# Designing a minibinder against CHIP

The target is CHIP, an E3 ubiquitin-protein ligase, here from a flowering plant.

Target sequence: MQFIPIKFVSGSCPSNFCHFCTLKEEGAVGREGRARRRRMAPVVASVAKQAELLRLDGNVAFKKERLGAAIDAYTEAITLCPDVAIYWTNRALCYFKRKDWARVEGDCRKAVKLDSSSVKAHYLLGLALLEKEDYAGGIKKLEKAFDLGRVSNPSGYMVEDIWQALARAKYKEWELSSSKRAWRLQKLKDACEKAIMEYNFLEDSQTGDEPKEISKDIIDQLEFLKEVFSKAAEDDSPTEIPDYLCCKISLDIFRDPVITLSGVTYERSVLLDHLQKVGKFDPVTREPLDKHQLVPNLAIKEAVRAYLKEHGWAYRMS

Starting binder, 66 residues: SVRAINALVLRLRAELGDYLGRARDTEEAKAELRAAKREQRRVYRELARFVLFDPGVTEEEAEEED

The two are predicted to dock like this:
């Protein structure tokens, strides 16, 4: 098993388990003080080793679907070494499979406090908050997980899955609010139609004429009212996303736009795949291009953010 | 295993790269690209779930090329 990469942790060495940390545990012993330090140093190393063995036992139990045994093992590891973020994240995974969202949240919040750069911990936390219908909190944690994952491994399948979860949550948010807006708009339209009909009925009565069928003038007014309300509803009507907000290669709306020295903007993951698999040149201009020359296009990123804020249906297309 | 995951990801990137290199001027080419992206997203979701629900697997291990 390979160690957890530094880019998923806060840059600190993983627990006393790692080879480099164990090399620093030397039994320097003075008289009584050295003997006590030597005994304490071997005891600390033994405790850390015991906690790591418990983590491995928990992993085995987890793969066998024995969640109770896995939780017990991770809980013992936590008791021995409470400052190891992975132990908390692993226990949260057990609670996630049990759909115990409150305990997932608690363990993940501890894990992110211990390792603020953990993609997995933020992702699990975000998913758990969504299951608790805390969309604002869940979206915030998913956004953090996406940003962290994009920095460390921008082409990863985990980053793609986080984006899909985020987009689904954002679309749901829009769907709920758009339904409320549509209902309110319809109620106002109905009230206006009623008022127009009542007003024109009173006008006919005041002229002394017998009641008549709806006049052509009233029909024209009602048709114009229909056009006004149709226009008002257009902001919630799905349309094609403008081409300048989409990557020319992937045709997807930008998520992480980068600009080249030639001034062309691409999706980072798509451009990195091109540079790796096709060649080190700008796909549009054919000029030489190195991945270290890519600069975030914050203007396009903000333009996309503003567009999605006003056109929440577009999250379905990402 | 992690090696199997990495091999699948490399294959999917190669297939999507082929579609990304084509002209995007026709509706047929756009439809093929969209179909390839849907399949990649489906596979990526399954891989992400595997990594997420395996406490011994890290994203870096799953992303490492053979």
């Amino acid at each position: 098993m390979q160690f957890i990469p530094i880019k998923f942790v806060s840059g600190s060495c993983p627990s006393n388990f790692c080879h480099f940390c164990t090399l620093k545990e030397e039994g320097a012993v003075g008289r009584e003080g050295r003997a006590r330090r030597r005994r304490m140093a071997p005891v600390v190393a033994s405790v850390a080793k015991q906690a790591e063995l418990l983590r491995l036992d928990g992993n085995v139990a987890f793969k066998k679907e024995r969640l109770g045994a896995a939780i017990d093992a991770y809980t013992e590891a936590i008791t021995l070494c409470p400052d190891v973020a992975i132990y908390w994240t692993n226990r949260a995974l057990c609670y996630f499979k049990r759909k115990d969202w409150a305990r997932v949240e608690g363990d993940c919040r501890k894990a992110v406090k211990l390792d603020s750069s953990s993609v997995k911990a933020h992702y699990l936390l975000g998913l758990a908050l969504l299951e608790k219908e805390d969309y604002a909190g869940g979206i915030k944690k998913l956004e953090k997980a996406f940003d962290l994952g994009r920095v460390s491994n921008p082409s990863g399948y985990m980053v793609e899955d986080i984006w899909q979860a985020l987009a689904r949550a954002k679309y749901k948010e829009w769907e709920l609010s758009s339904s409320k807006r549509a209902w309110r708009l319809q109620k106002l339209k109905d009230a206006c139609e009623k008022a127009i009909m009542e007003y024109n009925f009173l006008e006919d009565s005041q002229t002394g004429d017998e009641p008549k069928e709806i006049s052509k003038d009233i029909i024209d007014q009602l048709e114009f009212l229909k056009e006004v309300f149709s226009k008002a509803a257009e902001d919630d009507s799905p349309t094609e996303i403008p081409d300048y907000l989409c990557c020319k290669i992937s045709l997807d709306i930008f998520r992480d736009p980068v600009i080249t020295l030639s001034g062309v903007t691409y999706e980072r993951s798509v451009l990195l795949d091109h540079l790796q698999k096709v060649g080190k040149f700008d796909p549009v201009t054919r000029e030489p291009l190195d991945k270290h020359q890519l600069v975030p296009n914050l203007a396009i990123k903000e333009a996309v953010r503003a567009y999605l804020k006003e056109h929440g249906w577009a999250y379905r297309m990402s | 295993s992690v090696r199997a995951i990495n091999a699948l990801v490399l294959r999917l990137r190669a297939e999507l790269g082929d579609y990304l290199g084509r002209a995007r001027d026709t509706e047929e080419a756009k439809a093929e690209l969209r179909a390839a992206k849907r399949e990649q997203r489906r596979v990526y979701r399954e891989l992400a779930r595997f990594v997420l629900f395996d406490p011994g697997v890290t994203e870096e291990e799953a992303e490492e090329e053979d």

The site spans several helices and loops of CHIP. It includes a hydrophobic patch around Phe62, Leu93 and Phe96, a stretch where Tyr157 and Met158 neighbour acidic residues, and a loop carrying Ile249, Leu251 and Asp252. All structures and binding outcomes here are computed, with no experiment behind them.

Each mutant is built on the working design, the best binder so far, and compared with it. Mutated residues always belong to the binder.

## 1. Glu60→Met and Glu61→Leu

Both glutamates sit in helix 3, where Glu60 grazes target Pro5 and Lys7 and Glu61 has no lasting contact. This mutant is predicted to bind far more weakly than the starting design, which stays in place. No reliable pose emerges. Swapping exposed charges for hydrophobic groups may be unfavourable, but the contacts do not explain the loss.

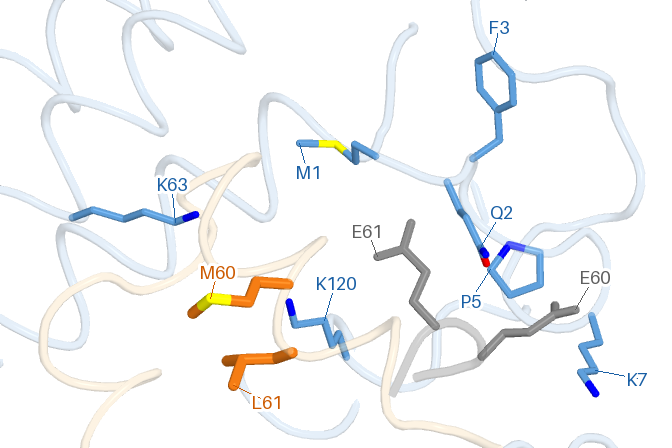
Glu60→Met and Glu61→Leu overlaid on the earlier pose, with old side chains gray, new ones orange, and target residues including Pro5 and Lys7 blue. Each close-up shows one of several predicted models, with close polar atoms joined by dashes; the discussion ignores those that don't recur across predictions.

## 2. Pro55→His and Glu63→Gln

Pro55, in the loop after helix 2, rests against target Asn59, Phe62 and Asn90, while Glu63 in helix 3 meets target Asn153. Modelled binding is weaker than the working design's, and the pair is dropped. The mutant cannot be placed with confidence. Histidine may fit poorly where the compact proline sits, though either mutation could be responsible.

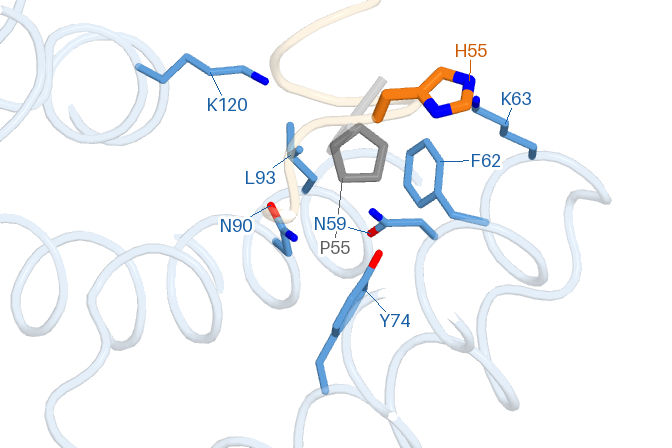
Pro55→His overlaid on the earlier pose, with target Asn59, Phe62 and Asn90.

## 3. Arg41→Tyr and Phe50→Leu

In helix 2, Arg41 forms salt bridges with CHIP's Glu160 and Asp252, touches its Gln164 and hydrogen-bonds to its Ser318 backbone. Phe50 has no regular partner. The pair appears to boost predicted binding and enters the working design.

Tyr41 lies against target Glu160 and hydrogen-bonds to Asp252. The pose shifts, and binder Leu52 gains a backbone hydrogen bond to target Lys120. Better seating may explain the gain, but neither mutation is isolated.

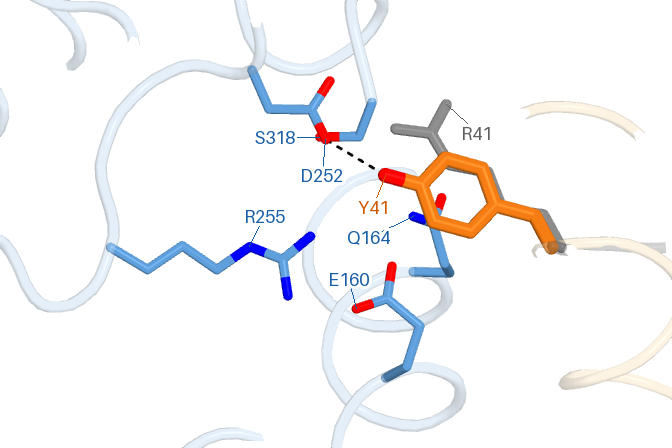
Arg41→Tyr with target Glu160, Gln164 and Asp252.

## 4. Leu16→Ile and Asp54→Phe

Leu16 in helix 1 makes no persistent contact, and loop residue Asp54 has a backbone hydrogen bond to target Lys120. Next to the working design, this mutant is predicted to bind far worse and is discarded. It has no dependable pose. A bulky ring may distort the loop, or the β-branched isoleucine may weaken the helix.

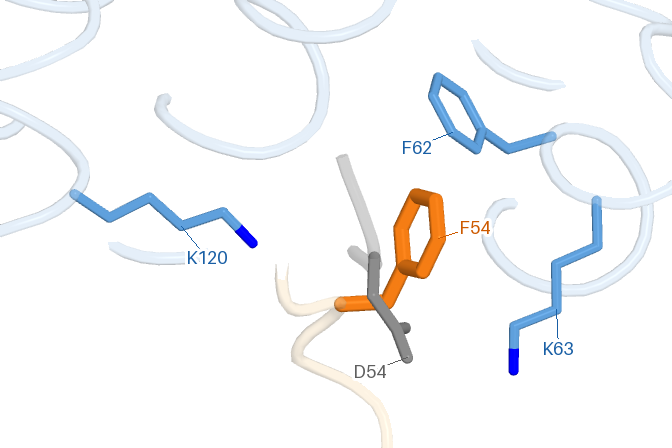
Asp54→Phe overlaid on the earlier pose, with target Phe62, Lys63 and Lys120.

## 5. Leu47→Met and Glu60→Met

Leu47 in helix 2 leans on target Tyr157, while Glu60 now has no stable partner. This mutant is computed to bind much more weakly, so the working design stands. Its placement is uncertain. Glu60→Met also appears in mutant 1, which casts suspicion on it without clearing Leu47→Met.

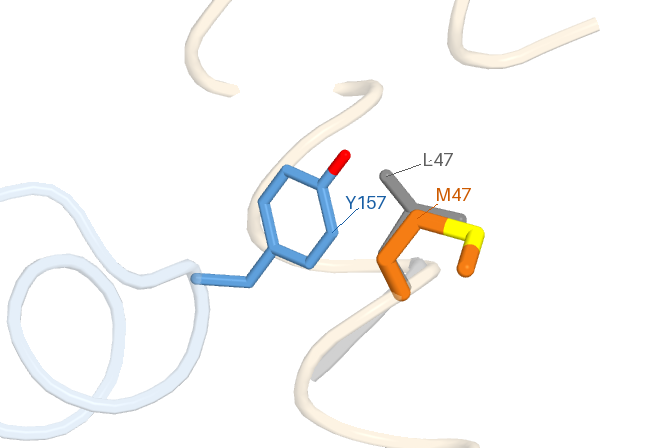
Leu47→Met with target Tyr157.

## 6. Arg13→Lys and Pro55→Lys

Arg13 in helix 1 forms a salt bridge with target Asp273. Pro55 nestles among target Asn59, Phe62, Asn90 and Leu93, with a backbone hydrogen bond to Asn90. Modelled binding falls far below the working design's, and neither mutation is kept. No clear pose results. Lys13 retains the charge but has less reach, and Lys55 may bring a flexible, charged chain into a partly hydrophobic pocket.

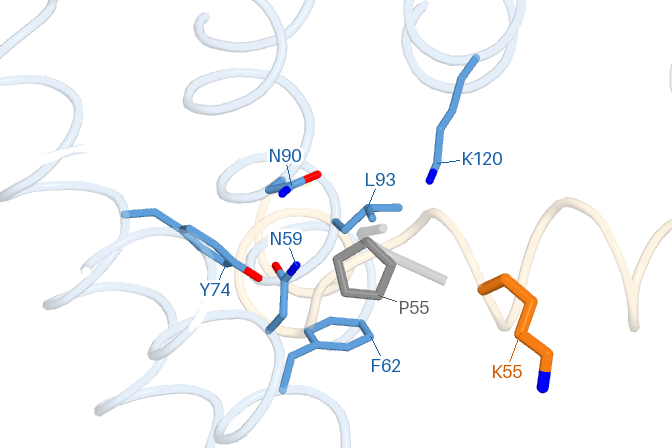
Pro55→Lys overlaid on the earlier pose, with target Phe62, Asn90 and Leu93.

## 7. Tyr41→Arg and Glu59→Pro

Tyr41 contacts target Glu160 and Asp252, and Glu59, early in helix 3, brushes target Ile86. The pair appears to improve predicted binding and is carried forward.

The restored Arg41 touches target Gln164, and Pro59 lies against target Val119 and Met158. Binder Arg13, Leu16 and Leu20 gain contacts with target Val270, Leu251 and Lys248, respectively. Proline suits a helix's first turn and may steady it while adding nonpolar contact, though its effect cannot be separated from the reversion.

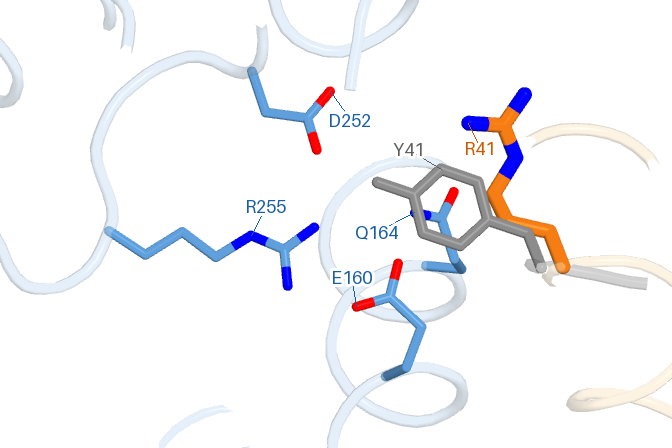
Tyr41→Arg with target Glu160, Gln164 and Asp252.

## 8. Glu61→Arg, Ala62→Leu and Glu63→Ile

In helix 3, Glu61 has no lasting contact and Ala62 skims target Tyr157. Glu63 touches CHIP's Asn153 and Tyr157, hydrogen-bonding to its Asn153 and the backbone of its Tyr157 and Met158. Next to the working design, this mutant is expected to bind far worse and is set aside. Its pose is unresolved. Isoleucine's side chain cannot form those hydrogen bonds, a plausible part of the loss.

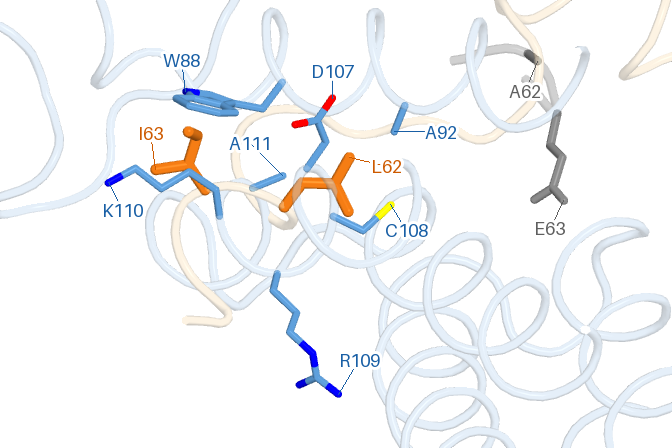
Ala62→Leu and Glu63→Ile overlaid on the earlier pose, with target Trp88, Ala92 and Asp107 through Ala111.

## 9. Asp18→Glu and Arg22→Ser

In helix 1, Asp18 only just reaches target Arg286, and Arg22 has no regular partner. This mutant is predicted to bind more strongly and becomes the working design. Glu18 lightly touches target Pro283 and Arg286, and Ser22 remains uninvolved. These contacts explain little, though the more negative helix may suit nearby target Arg286.

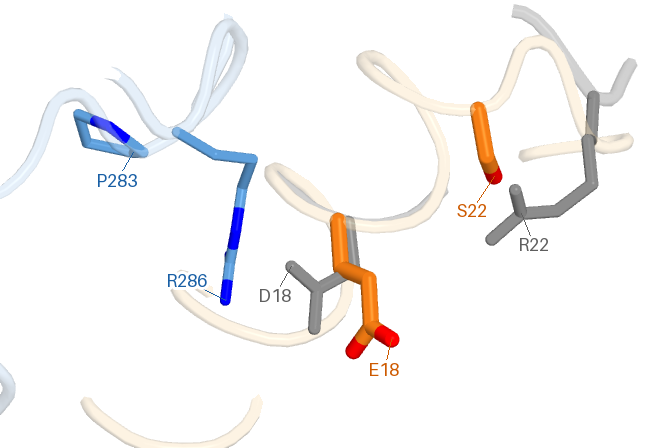
Asp18→Glu and Arg22→Ser with target Pro283 and Arg286.

## 10. Ala14→Val and Gly17→Ala

Also in helix 1, Ala14 grazes target Val278, and Gly17 skims target Ile249, Pro283 and Val284. Computed binding is much weaker than the working design's, and the pair is dropped.

The pose shifts, and neither new residue holds a contact. Binder Arg41 gains a salt bridge with target Asp252 but leaves Gln164, while binder Leu10 and Leu20 lose target Asp273 and Val284, respectively. This helix face probably lies too close to CHIP for extra bulk.

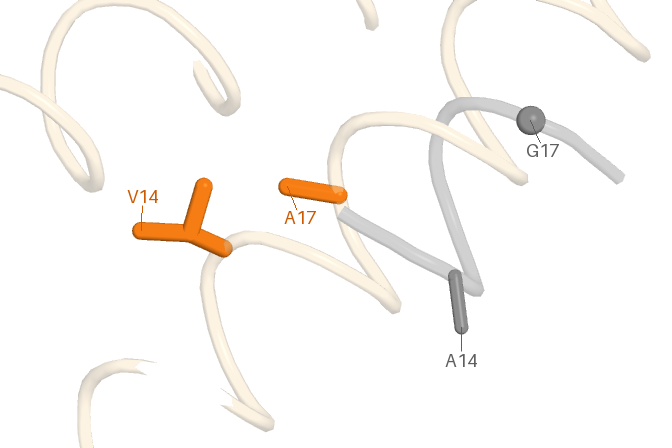
Ala14→Val and Gly17→Ala, with the old binder overlaid on the new pose and no target residue near enough to draw.

## 11. Leu8→Arg, Phe53→Leu and Asp54→Asn

Leu8 in helix 1 has no stable contact. Phe53, ending helix 2, rests on target Leu93 and Phe96. Asp54 now has a salt bridge with target Lys63 besides its backbone bond to Lys120. The set appears to boost predicted binding, and all three are kept.

Leu53 retains those hydrophobic partners and adds target Tyr123. Asn54 keeps the backbone bond and trades the salt bridge for contact with target Phe62, while Arg8 stays uninvolved. Elsewhere, binder Arg41 and Pro59 gain hydrogen bonds to target Ser318 and Tyr157, respectively, though other contacts go, including binder Val57's bond to target Lys120. A smaller hydrophobe and a neutral amide may suit this patch better, but their contributions are not separable.

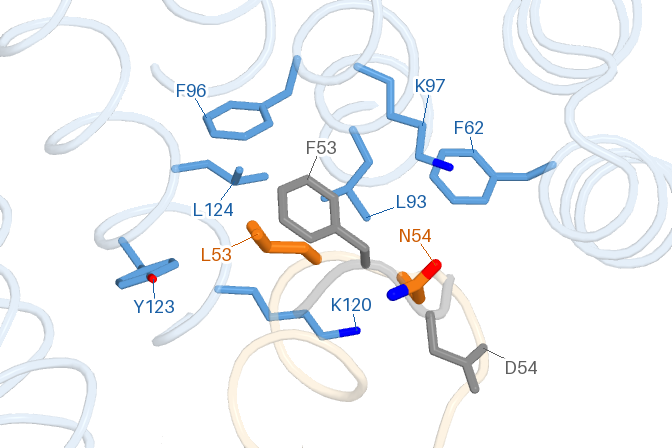
Phe53→Leu and Asp54→Asn with target Phe62, Leu93, Phe96, Lys120 and Tyr123.

## 12. Leu33→Phe and Leu52→Asn

In helix 2, Leu33 meets target Leu251, and Leu52 lies against target Tyr123 and Met158. Next to the working design, this mutant is predicted to bind far worse and is discarded. No trustworthy pose emerges. Asparagine probably sacrifices hydrophobic contact, and phenylalanine may crowd target Leu251.

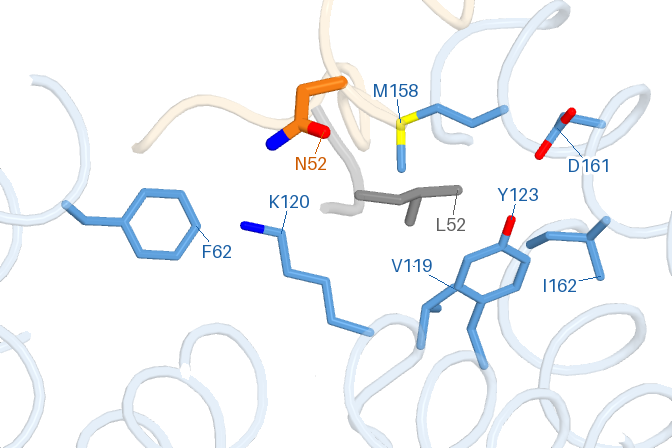
Leu52→Asn overlaid on the earlier pose, with target Lys120, Tyr123 and Met158.

## 13. Tyr44→Phe and Leu47→Thr

Both helix 2 residues touch target Tyr157, and Tyr44 also meets target Glu160. This mutant is predicted to bind about as strongly as the working design, which stays unchanged. Both new residues keep those contacts, and binder Val2 also reaches target Tyr157. The Tyr44 hydroxyl and the full bulk of Leu47 seem dispensable, at least together.

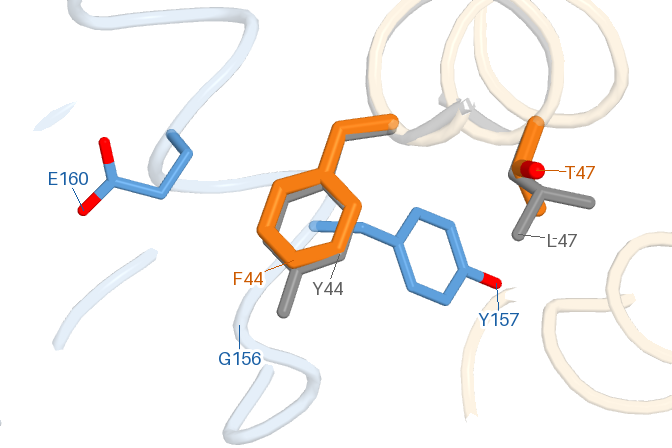
Tyr44→Phe and Leu47→Thr with target Gly156, Tyr157 and Glu160.

## 14. Arg45→Trp, Leu52→Trp and Pro55→Tyr

Arg45 in helix 2 sits near the like charge of target Arg168. Leu52 contacts target Tyr123 and Met158, and Pro55 occupies the pocket by target Phe62. Modelled binding is far weaker, so the working design stands.

The binder adopts a different pose. Trp45 meets target Arg168, Tyr171 and Arg316, Trp52 moves to target Leu127, Leu130 and Glu131, and Tyr55 merely brushes target Asp161. The large rings probably cannot fit the earlier arrangement.

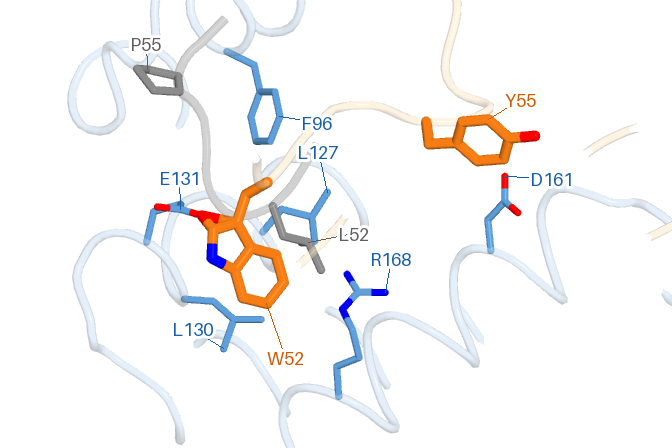
Leu52→Trp and Pro55→Tyr, with the old binder overlaid on the new pose beside target Leu127, Leu130, Glu131 and Asp161.

## 15. Leu47→Trp, Leu52→Gln and Asn54→Tyr

Leu47 touches target Tyr157, Leu52 target Tyr123 and Met158, and Asn54 target Phe62 and Lys120. The set appears to compromise predicted binding severely and is dropped. In a different pose, Trp47 has no lasting partner, while Gln52 and Tyr54 only graze target Lys97 and Phe96, respectively. Added bulk and the loss of a hydrophobic anchor may both contribute.

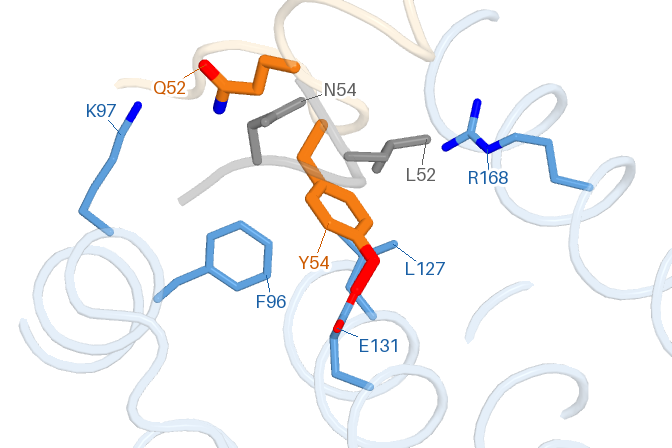
Leu52→Gln and Asn54→Tyr, with the old binder overlaid on the new pose beside target Phe96 and Lys97.

## 16. Gly17→Arg and Arg45→Ala

Gly17 lightly touches target Ile249, Pro283 and Val284, and Arg45 lies near target Arg168. Next to the working design, this mutant is predicted to bind far worse and is not kept.

Arg17 contacts target His274 and Pro283 but approaches the positive Arg286, and Ala45 skims target Asp161. Binder Leu10, Arg13 and Ala14 lose contacts with target Asp273, Ser250 and Val278, respectively. As in mutant 10, bulk at position 17 may unseat helix 1, outweighing any relief of repulsion at 45.

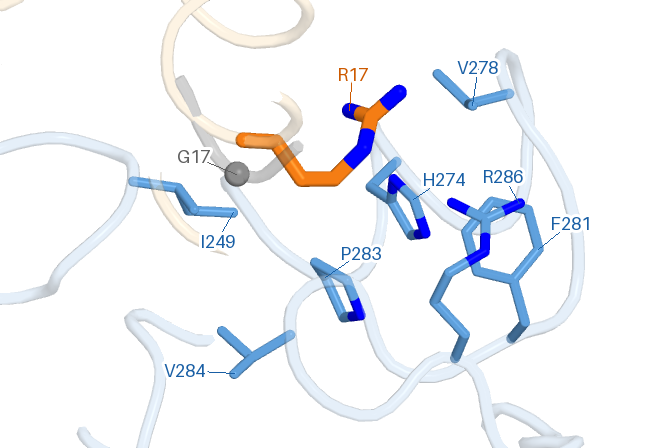
Gly17→Arg with target His274, Pro283 and Arg286.

## The final design and what CHIP favours

The best design is mutant 11, with a confidently modelled interface and far better predicted binding than the start. It carries Leu8→Arg, Asp18→Glu, Arg22→Ser, Phe50→Leu, Phe53→Leu, Asp54→Asn and Glu59→Pro.

Final sequence: SVRAINARVLRLRAELGEYLGSARDTEEAKAELRAAKREQRRVYRELARLVLLNPGVTPEEAEEED

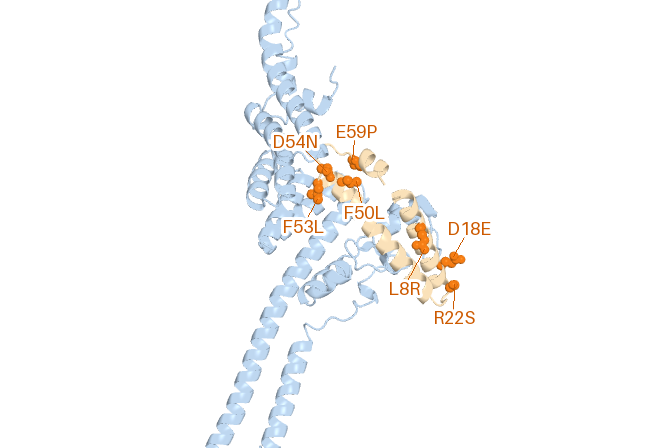
The final complex, with the target pale blue, the binder pale orange and side chains that differ from the start as orange spheres.

Every mutant combines mutations, so preferences at single positions are inferred. On helix 1, the predictions favour small residues at 14 and 17, with Arg13 pairing with target Asp273. Binder Leu16 and Leu33 cover target Leu251, and the positive Lys37 and Arg41 pair with target Asp252, although tyrosine is also tolerated at 41.

Against target Tyr157, they favour an aromatic ring at 44 and a modest side chain, leucine or threonine, at 47. Leucines at 52 and 53, asparagine at 54 and proline at 55 suit the target surface formed by Phe62, Leu93, Phe96, Tyr123 and Met158, supported by backbone hydrogen bonds to target Lys120. Helix 3 fares best with Pro59 and its glutamates retained.

The predictions argue against enlarging 14 or 17, placing polar residues or tryptophan at 52, putting aromatic rings at 54, replacing Pro55, and making helix 3's glutamates at 60, 61 and 63 hydrophobic.